# Minibinder substitutions against a PH domain-containing protein

The binder covered a surface where a β-sheet, a helix and the loop leading into that helix came together, mixing exposed aromatic and aliphatic side chains with charged ones. This surface belonged to a PH domain-containing protein from Eupercaria, and the binder was a 92-residue miniprotein. All structures and binding effects described here came from computational prediction, not from experiments.

Target sequence: MSKLDEHGKWRKHWFVLCDTSLRYYRDIEAEELNDLDGEIDLASCVNVSDCEVEKNYGLQIQTKRAVFTLSAMTSRIQRNWVKLLKQAIQYNLQ

Starting binder: SNLSSSMPITLRIITSKGDASNYKLFFENPDEAIDELTKDVNEVIDILDDLTPKEKEKKKKEYSEVIKKAVKSGKKTITLRIDKGGVEAKFQ

The predicted pose of the binder on its target:
């Protein structure tokens, strides 16, 4: 998926959902080296929703501190991610 | 057979347009997994601008067999590279 950065530019990342965090890496090779681009703490997440974006299929992760805007390449990938993130957020709240 | 309440499979897709990632999906049985994973892959193939309709149809047929083999073999992680090249898949 891609993530909107703090300058309003889309950056490609390899996203990996872990038990307590959503981690993102430049690519699969960076994941193998444990070289993160960033991490979103699931316990800090309050909502995940569909989001209209110029291109592709968008979603937003709302946390206590920030909103992260992501885009998936297909509608099914976007829906799968929204579903899985909602489940992961609920698991980390209870 | 004994009840299996979940069948976790991770699908990772890498394309010429960028890396797409599906992670651990939970299925009730192998037939469901094959059907849903095939739909996911087919939708990714459809968005590839560098493939003709004939090439897309060929890719869908090729990767549907790859997914079927992986699921029936009990693999838990399926990694696919989908581009103009040949079939490229890794199972774990």
């Amino acid at each position: 998926m891609s993530k909107l950065d703090e300058h309003g530019k889309w950056r490609k990342h390899w996203f990996v959902l872990c038990d307590t965090s959503l981690r993102y890496y430049r690519d699969i090779e960076a994941e193998e080296l444990n070289d993160l681009d960033g991490e979103i703490d699931l316990a800090s997440c309050v909502n995940v929703s569909d989001c209209e974006v110029e291109k592709n299929y968008g979603l937003q992760i709302q946390t206590k501190r920030a909103v992260f805007t992501l885009s998936a390449m297909t509608s099914r990938i976007q829906r799968n991610w929204v579903k899985l993130l909602k489940q992961a957020i609920q698991y980390n709240l209870q | 057979s004994n009840l299996s309440s979940s069948m976790p499979i991770t699908l990772r897709i890498i394309t010429s347009k960028g890396d797409a990632s599906n992670y651990k999906l939970f299925f009730e049985n192998p037939d469901e997994a094959i059907d849903e994973l095939t739909k996911d892959v087919n939708e990714v193939i459809d968005i590839l601008d560098d493939l003709t309709p004939k090439e897309k149809e060929k890719k869908k047929k090729e990767y549907s067999e790859v997914i079927k083999k992986a699921v029936k073999s009990g693999k838990k992680t399926i990694t696919l590279r989908i581009d103009k090249g040949g079939v490229e898949a890794k199972f774990q």

At the start, the binder's first two strands and their connecting loop lay against target M1, K12, W14, I28, E31, M73, N80, W81 and L84. Its first helix ran along target M73 to R76 and reached N80. Each mutant was made from the running best and compared with it.

## E36W

Binder E36, in the first helix, formed a salt bridge with target R76. Binding was evaluated for E36W, which was predicted to hurt it. No reliable pose emerged, and the starting design stayed. Tryptophan is bulky and uncharged, so losing the charge pair was a likely cause.

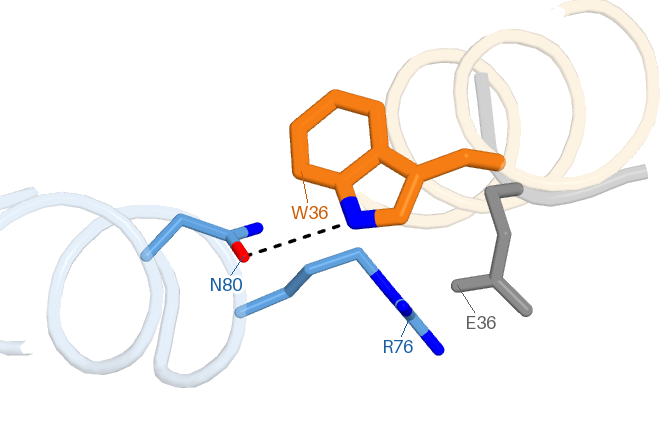
E36W near target R76 and N80, with the old side chain gray, the new one orange and target residues blue, as in all the close-ups. Each close-up shows one of several predicted models, with close polar atoms joined by dashes; the text follows the consensus of the predictions, so the two can differ.

## S21M and Y23M

In the binder's second strand, S21 grazed target W14, I77 and W81, while Y23 packed against W81 and L84. The pair appeared to impair predicted binding severely and was dropped. The model could not place this mutant with confidence. Flexible methionine may have been a poor stand-in for the flat tyrosine ring, though crowding at position 21 was also possible.

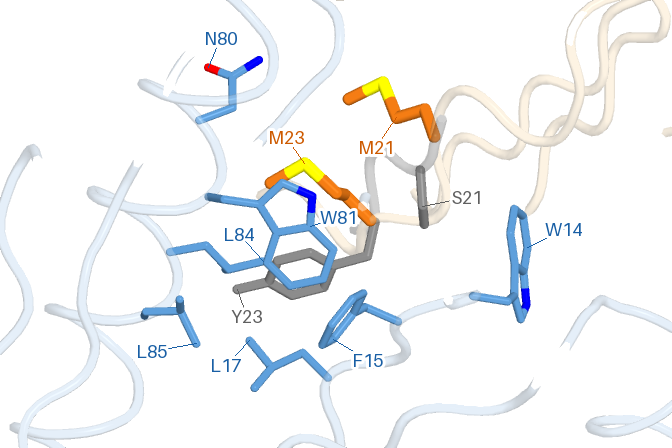
S21M and Y23M with surrounding target residues, including W14, W81 and L84.

## I47V

Binder I47, in the first helix, rested on target loop residues M73 and T74. The modelled interface after I47V was plausibly far more stable, and this mutant became the running best. Valine kept both contacts, while binder S21 now packed on target I77 and binder N22 hydrogen-bonded to the backbone of target F15. Being one carbon smaller, valine may have let the binder settle closer.

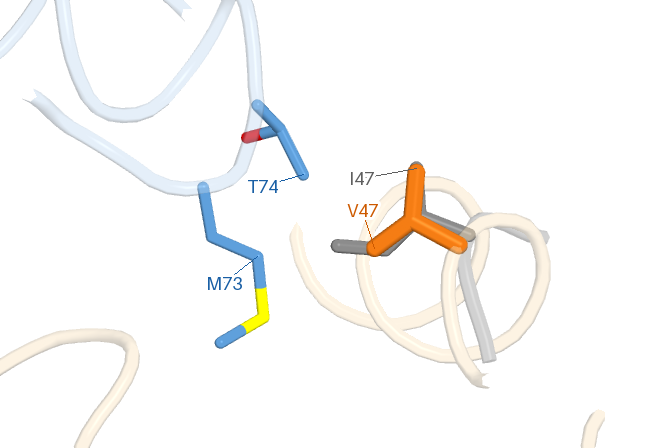
I47V beside target M73 and T74.

## R12F and D40Y

Binder R12, in the first strand, lay on target W14. Binder D40, in the first helix, made a salt bridge with target R76 and a hydrogen bond to N80. Introducing R12F and D40Y lowered predicted binding sharply, so neither was kept.

F12 still touched target W14, and Y40 packed on R76 and I77, but both polar bonds of D40 were gone. Binder E43 picked up a salt bridge to R76, while binder S21 and N22 lost their contacts with I77, W14 and F15. The larger ring at position 40 may have displaced the second strand, although R12F could have contributed.

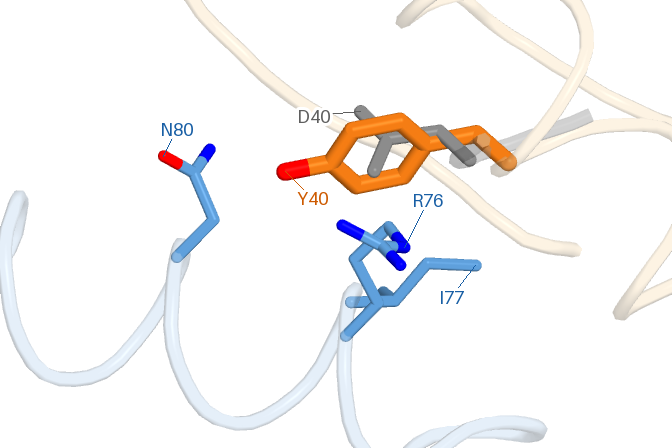
D40Y with target R76, I77 and N80.

## Y23R and E36L

Binder Y23 now sat against target I77, N80, W81 and L84 and hydrogen-bonded to N80, while binder E36 paired with target R76. When Y23R and E36L were introduced into the running best, predicted binding was greatly weakened. The mutant had no dependable pose and was discarded. Placing a charge on a largely hydrophobic patch and removing a salt bridge were each plausible causes.

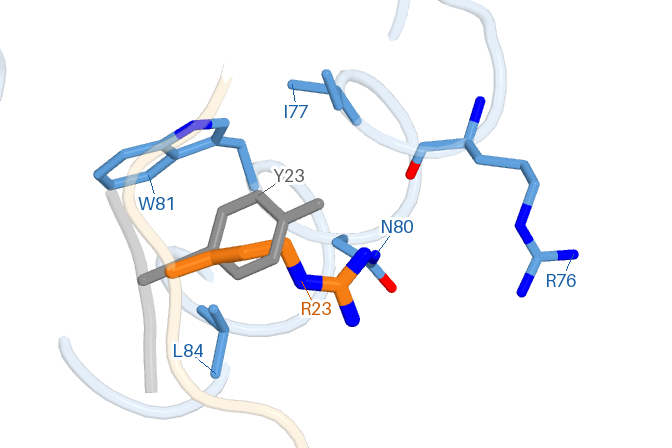
Y23R laid onto the earlier design's pose, with target R76, I77, N80, W81 and L84.

## A20S

Binder A20, in the second strand, touched target M73. The A20S mutant was predicted to bind better and became the running best.

S20 packed on target W14 and formed a backbone-to-backbone hydrogen bond with M1, roles that binder D19 had held at the start. Binder D19 moved from W14 to M73, binder T15 also reached M73, and binder S21 hydrogen-bonded to target W81. The hydrogen bonds from binder N22 and Y23 were lost. Serine suits strands better than alanine does and may have helped this one slide into a better alignment.

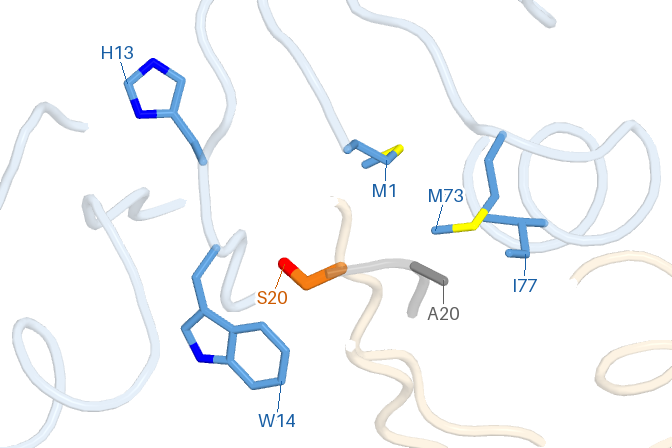
A20S among target M1, H13, W14, M73 and I77.

## K17R, S21K, L25Q and V47I

Binder K17, in the loop between the first two strands, hydrogen-bonded through its backbone to target K12. Binder S21 contacted target I77 and W81, binder L25 touched N80, and binder V47 rested on M73 and T74. Binding was evaluated for the four substitutions together, which hurt it badly in the prediction. No convincing pose was found, and the set was dropped. Undoing I47V probably cost something, and a long, charged lysine beside I77 and W81 may have added to the loss.

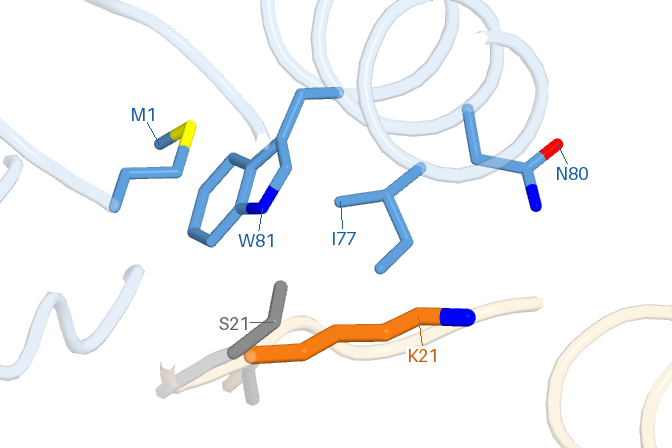
S21K with target M1, I77, N80 and W81.

## K17E and S73A

Binder K17 had its backbone bond to target K12, and binder S73, in the second helix, had no lasting target contact. The pair appeared to have essentially no effect on predicted binding and was not adopted. E17 kept the bond, probably because a main-chain interaction can survive a reversal of side-chain charge. Binder A73 likewise made no lasting contact.

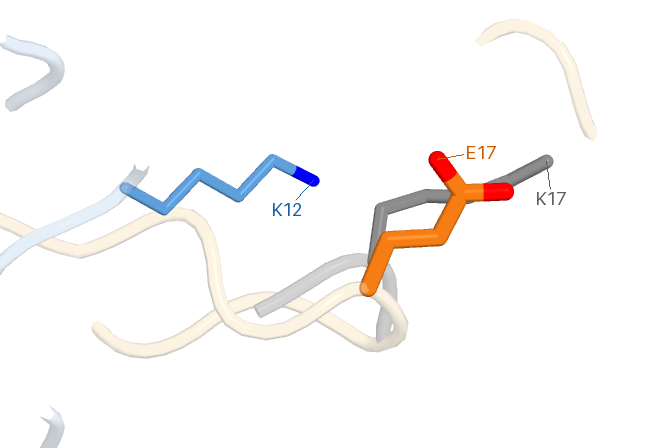
K17E next to target K12.

## K17E and N22I

Binder K17 bonded to target K12, and binder N22, in the second strand, lay against target W14. The modelled interface after K17E and N22I was plausibly much less stable, and the running best stood.

E17 kept its backbone bond. I22 packed on target W14, F15, V16 and W81 and took a backbone hydrogen bond to W81, while binder S21 lost its own bond to that residue. Since K17E had been tolerated in the previous mutant, N22I was the likelier cause. Despite its added contacts, the branched hydrophobic side chain may have pulled the strand out of place.

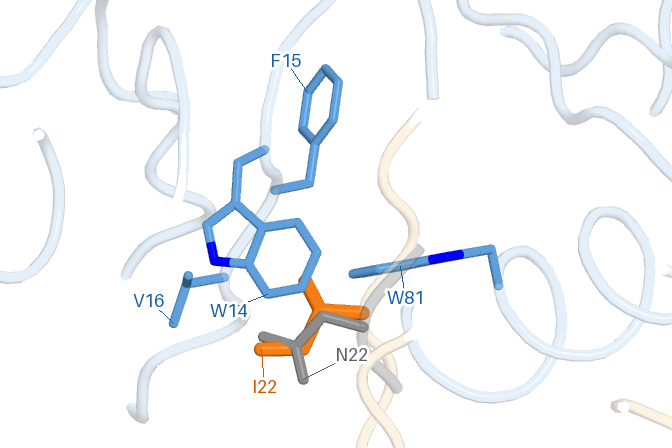
N22I with target W14, F15, V16 and W81.

## K17E and R81K

Binder K17 again began with its bond to target K12, while binder R81, in the third strand, made no steady contact. Introducing K17E and R81K left predicted binding about the same, and they were not carried forward. The backbone bond persisted and K81 stayed clear of the target, as suited a conservative swap outside the main interface. Binder V47 lost contact with target T74 at no evident cost.

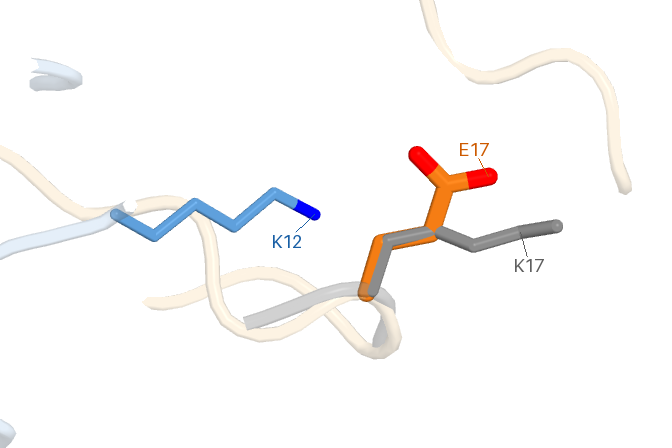
K17E and the neighbouring target K12.

## K39L

Binder K39, in the first helix, packed against target R76. When K39L was introduced into the running best, predicted binding was weakened, so it was set aside. Leucine still packed on R76, but binder S21 lost its hydrogen bond to target W81. The local contacts did not explain the decline.

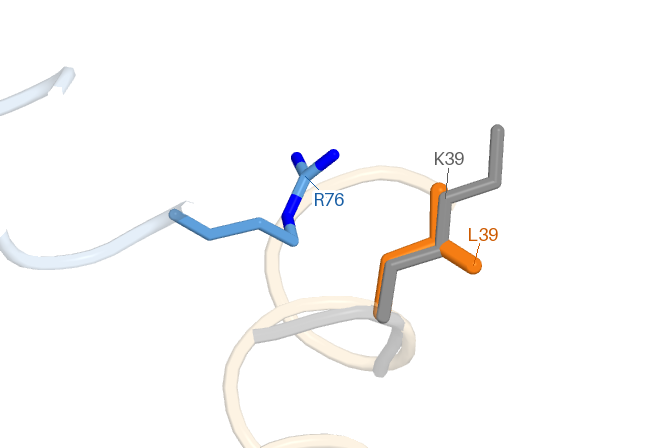
K39L against target R76.

## K17E

Here the only residue replaced was binder K17, whose backbone bonded to target K12. The mutant was predicted to bind about as well as the running best, which stayed. The bond remained and no salt bridge to K12 appeared, supporting the idea that this position acted through its main chain.

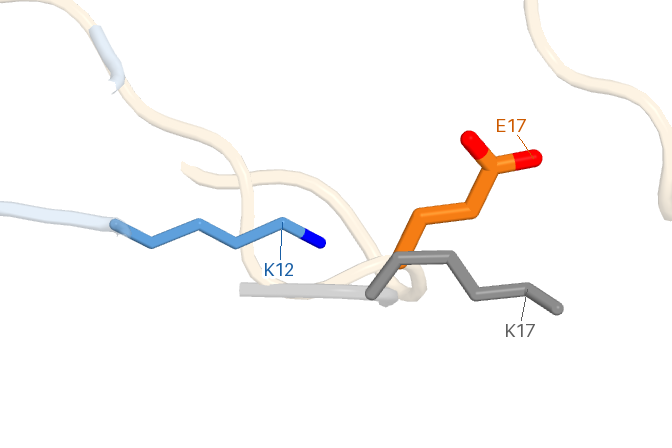
The single substitution K17E beside target K12.

## R12W

Binder R12 lay on the ring of target W14. Binding was evaluated for R12W, which was predicted to hurt it greatly. The mutant could not be placed reliably and was dropped. Arginine can drape its flexible, charged side chain over an aromatic face, which a rigid ring may have failed to mimic. That reading also fitted the earlier mutant containing R12F.

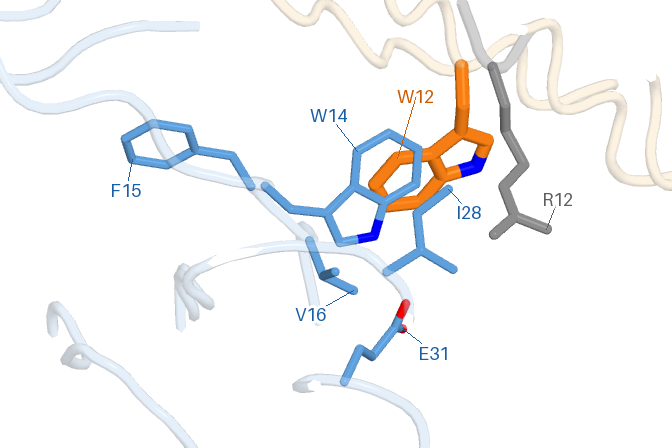
R12W with target W14, F15, V16, I28 and E31.

## D19E, N22M, E36D and V44A

In the binder's second strand, D19 touched target K12 and M73, and N22 touched W14. In its first helix, E36 paired with target R76, and V44 packed on M73 and T74. Together the substitutions appeared to impair predicted binding heavily, and none was kept. Without a trustworthy pose, the loss could not be assigned. The shorter D36 may have fallen short of R76, A44 offered less packing surface, and M22 again put a hydrophobic residue in place of asparagine.

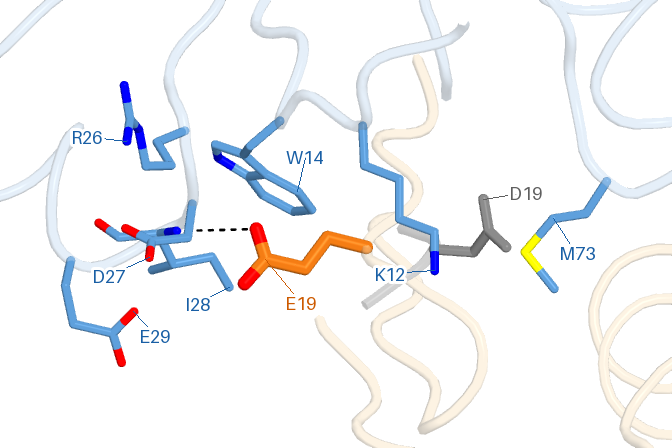
D19E with nearby target residues, including K12, W14 and M73.

## S5N, K24T, K39L and D83G

Binder loop residues S5 and D83 had no steady target contact. Binder K24, in the second strand, brushed target L84, and binder K39 packed on R76. The modelled interface after these substitutions was plausibly more stable, and all four entered the running best.

The new side chains had the same contacts as the old. However, binder S20 gained a hydrogen bond to the backbone of target H13, and binder Y23 regained its bond to N80. K39L alone had lowered predicted binding, so the gain presumably depended on the other substitutions, none of which was tested singly.

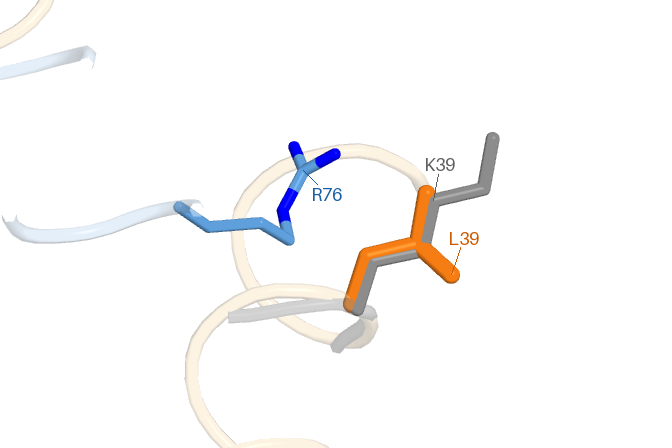
K39L alongside target R76.

## R81H

Binder R81 now grazed target I28 and E29. Introducing R81H left predicted binding essentially intact, and the running best was unchanged. Histidine made no lasting contact, suggesting that the arginine had contributed little.

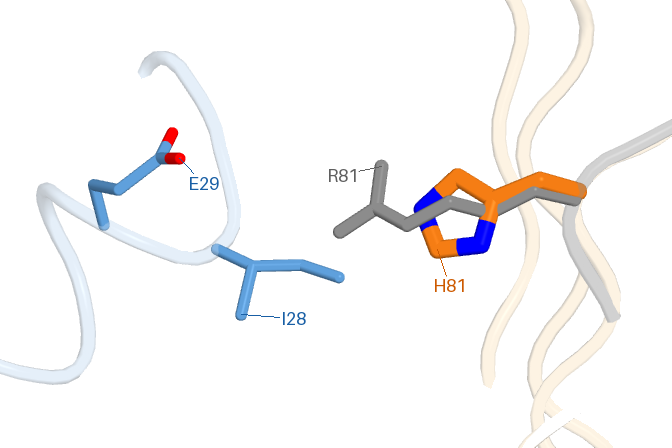
R81H near target I28 and E29.

## S21V and D35E

Binder S21 packed on target I77 and hydrogen-bonded to W81, while binder D35, in the first helix, had no steady contact. When S21V and D35E were introduced, predicted binding was improved, and both were carried forward.

V21 kept the I77 contact without the hydrogen bond, and E35 stayed off the target. Binder N22 regained its bond to the target F15 backbone, binder L25 packed on L84, and binder E43 bonded to T74. Compact, strand-favoring valine plausibly fitted where methionine and lysine had been too long. Glutamate might also have steadied the helix, so the credit could not be divided.

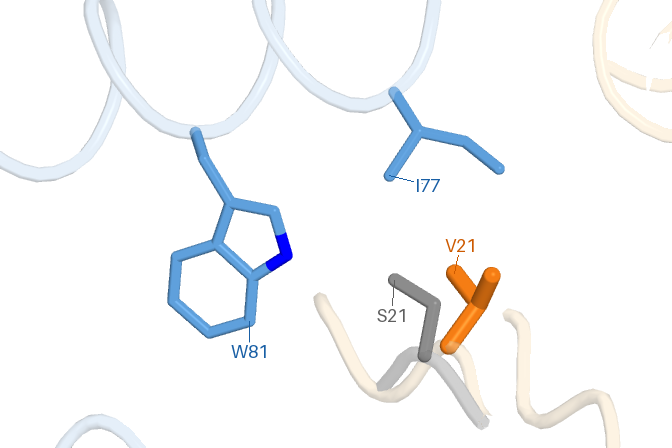
S21V with target I77 and W81.

## I13Y, N22A, E43N and R81P

Binder I13, in the first strand, brushed target W14, and binder N22 contacted W14 and the F15 backbone. Binder E43, in the first helix, packed against and hydrogen-bonded to target T74 and R76, while binder R81 skimmed I28 and E29. This mutant was predicted to bind far worse, gave no credible pose and was discarded. Alanine lacked the amide of N22, asparagine shortened the reach at position 43, and proline could have disrupted the third strand. Any of these, or the bulk of Y13, might have been responsible.

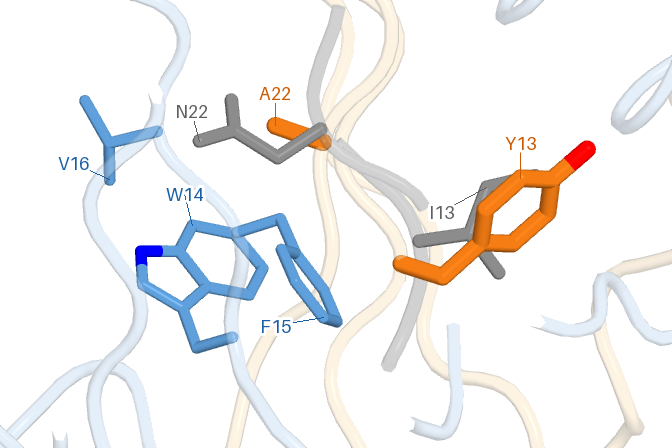
N22A and I13Y laid onto the earlier design's pose, with target W14, F15 and V16.

## The resulting design

The best design overall carried S5N, A20S, S21V, K24T, D35E, K39L, I47V and D83G. It had a confidently modelled interface and was predicted to bind far better than the start.

Final binder: SNLSNSMPITLRIITSKGDSVNYTLFFENPDEAIEELTLDVNEVIDVLDDLTPKEKEKKKKEYSEVIKKAVKSGKKTITLRIGKGGVEAKFQ

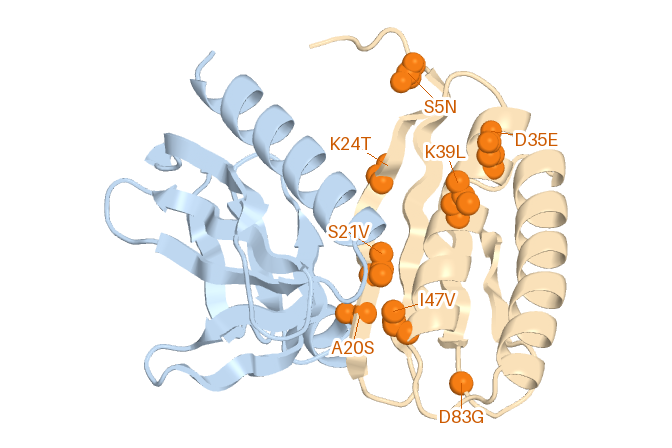
The whole final complex, with the target pale blue, the binder pale orange and side chains that differ from the start as orange spheres.

## What this target wanted from a binder

Along the binder's strands, the predictions favored arginine at 12 over target W14, serine at 20 by target M1 and H13, and a compact residue such as valine at 21 against target I77. They also favored keeping asparagine at 22 for the target F15 backbone, and tyrosine at 23 on target I77, N80, W81 and L84, flanked by binder L25.

In the binder's first helix, they favored acidic E36, D40 and E43 around target R76, with D40 also reaching N80 and E43 reaching T74. Valines at 44 and 47 covered the target loop around M73. Glutamate at 17 and lysine or histidine at 81 were tolerated, while the result with leucine at 39 depended on accompanying substitutions.

The predictions argued against aromatic rings at 12, 36 and 40, long side chains at 21, hydrophobic replacements at 22, loss of the ring at 23 and isoleucine at 47. Only the warnings for 12, 36 and 47 were backed by single substitutions, so the others remained less certain.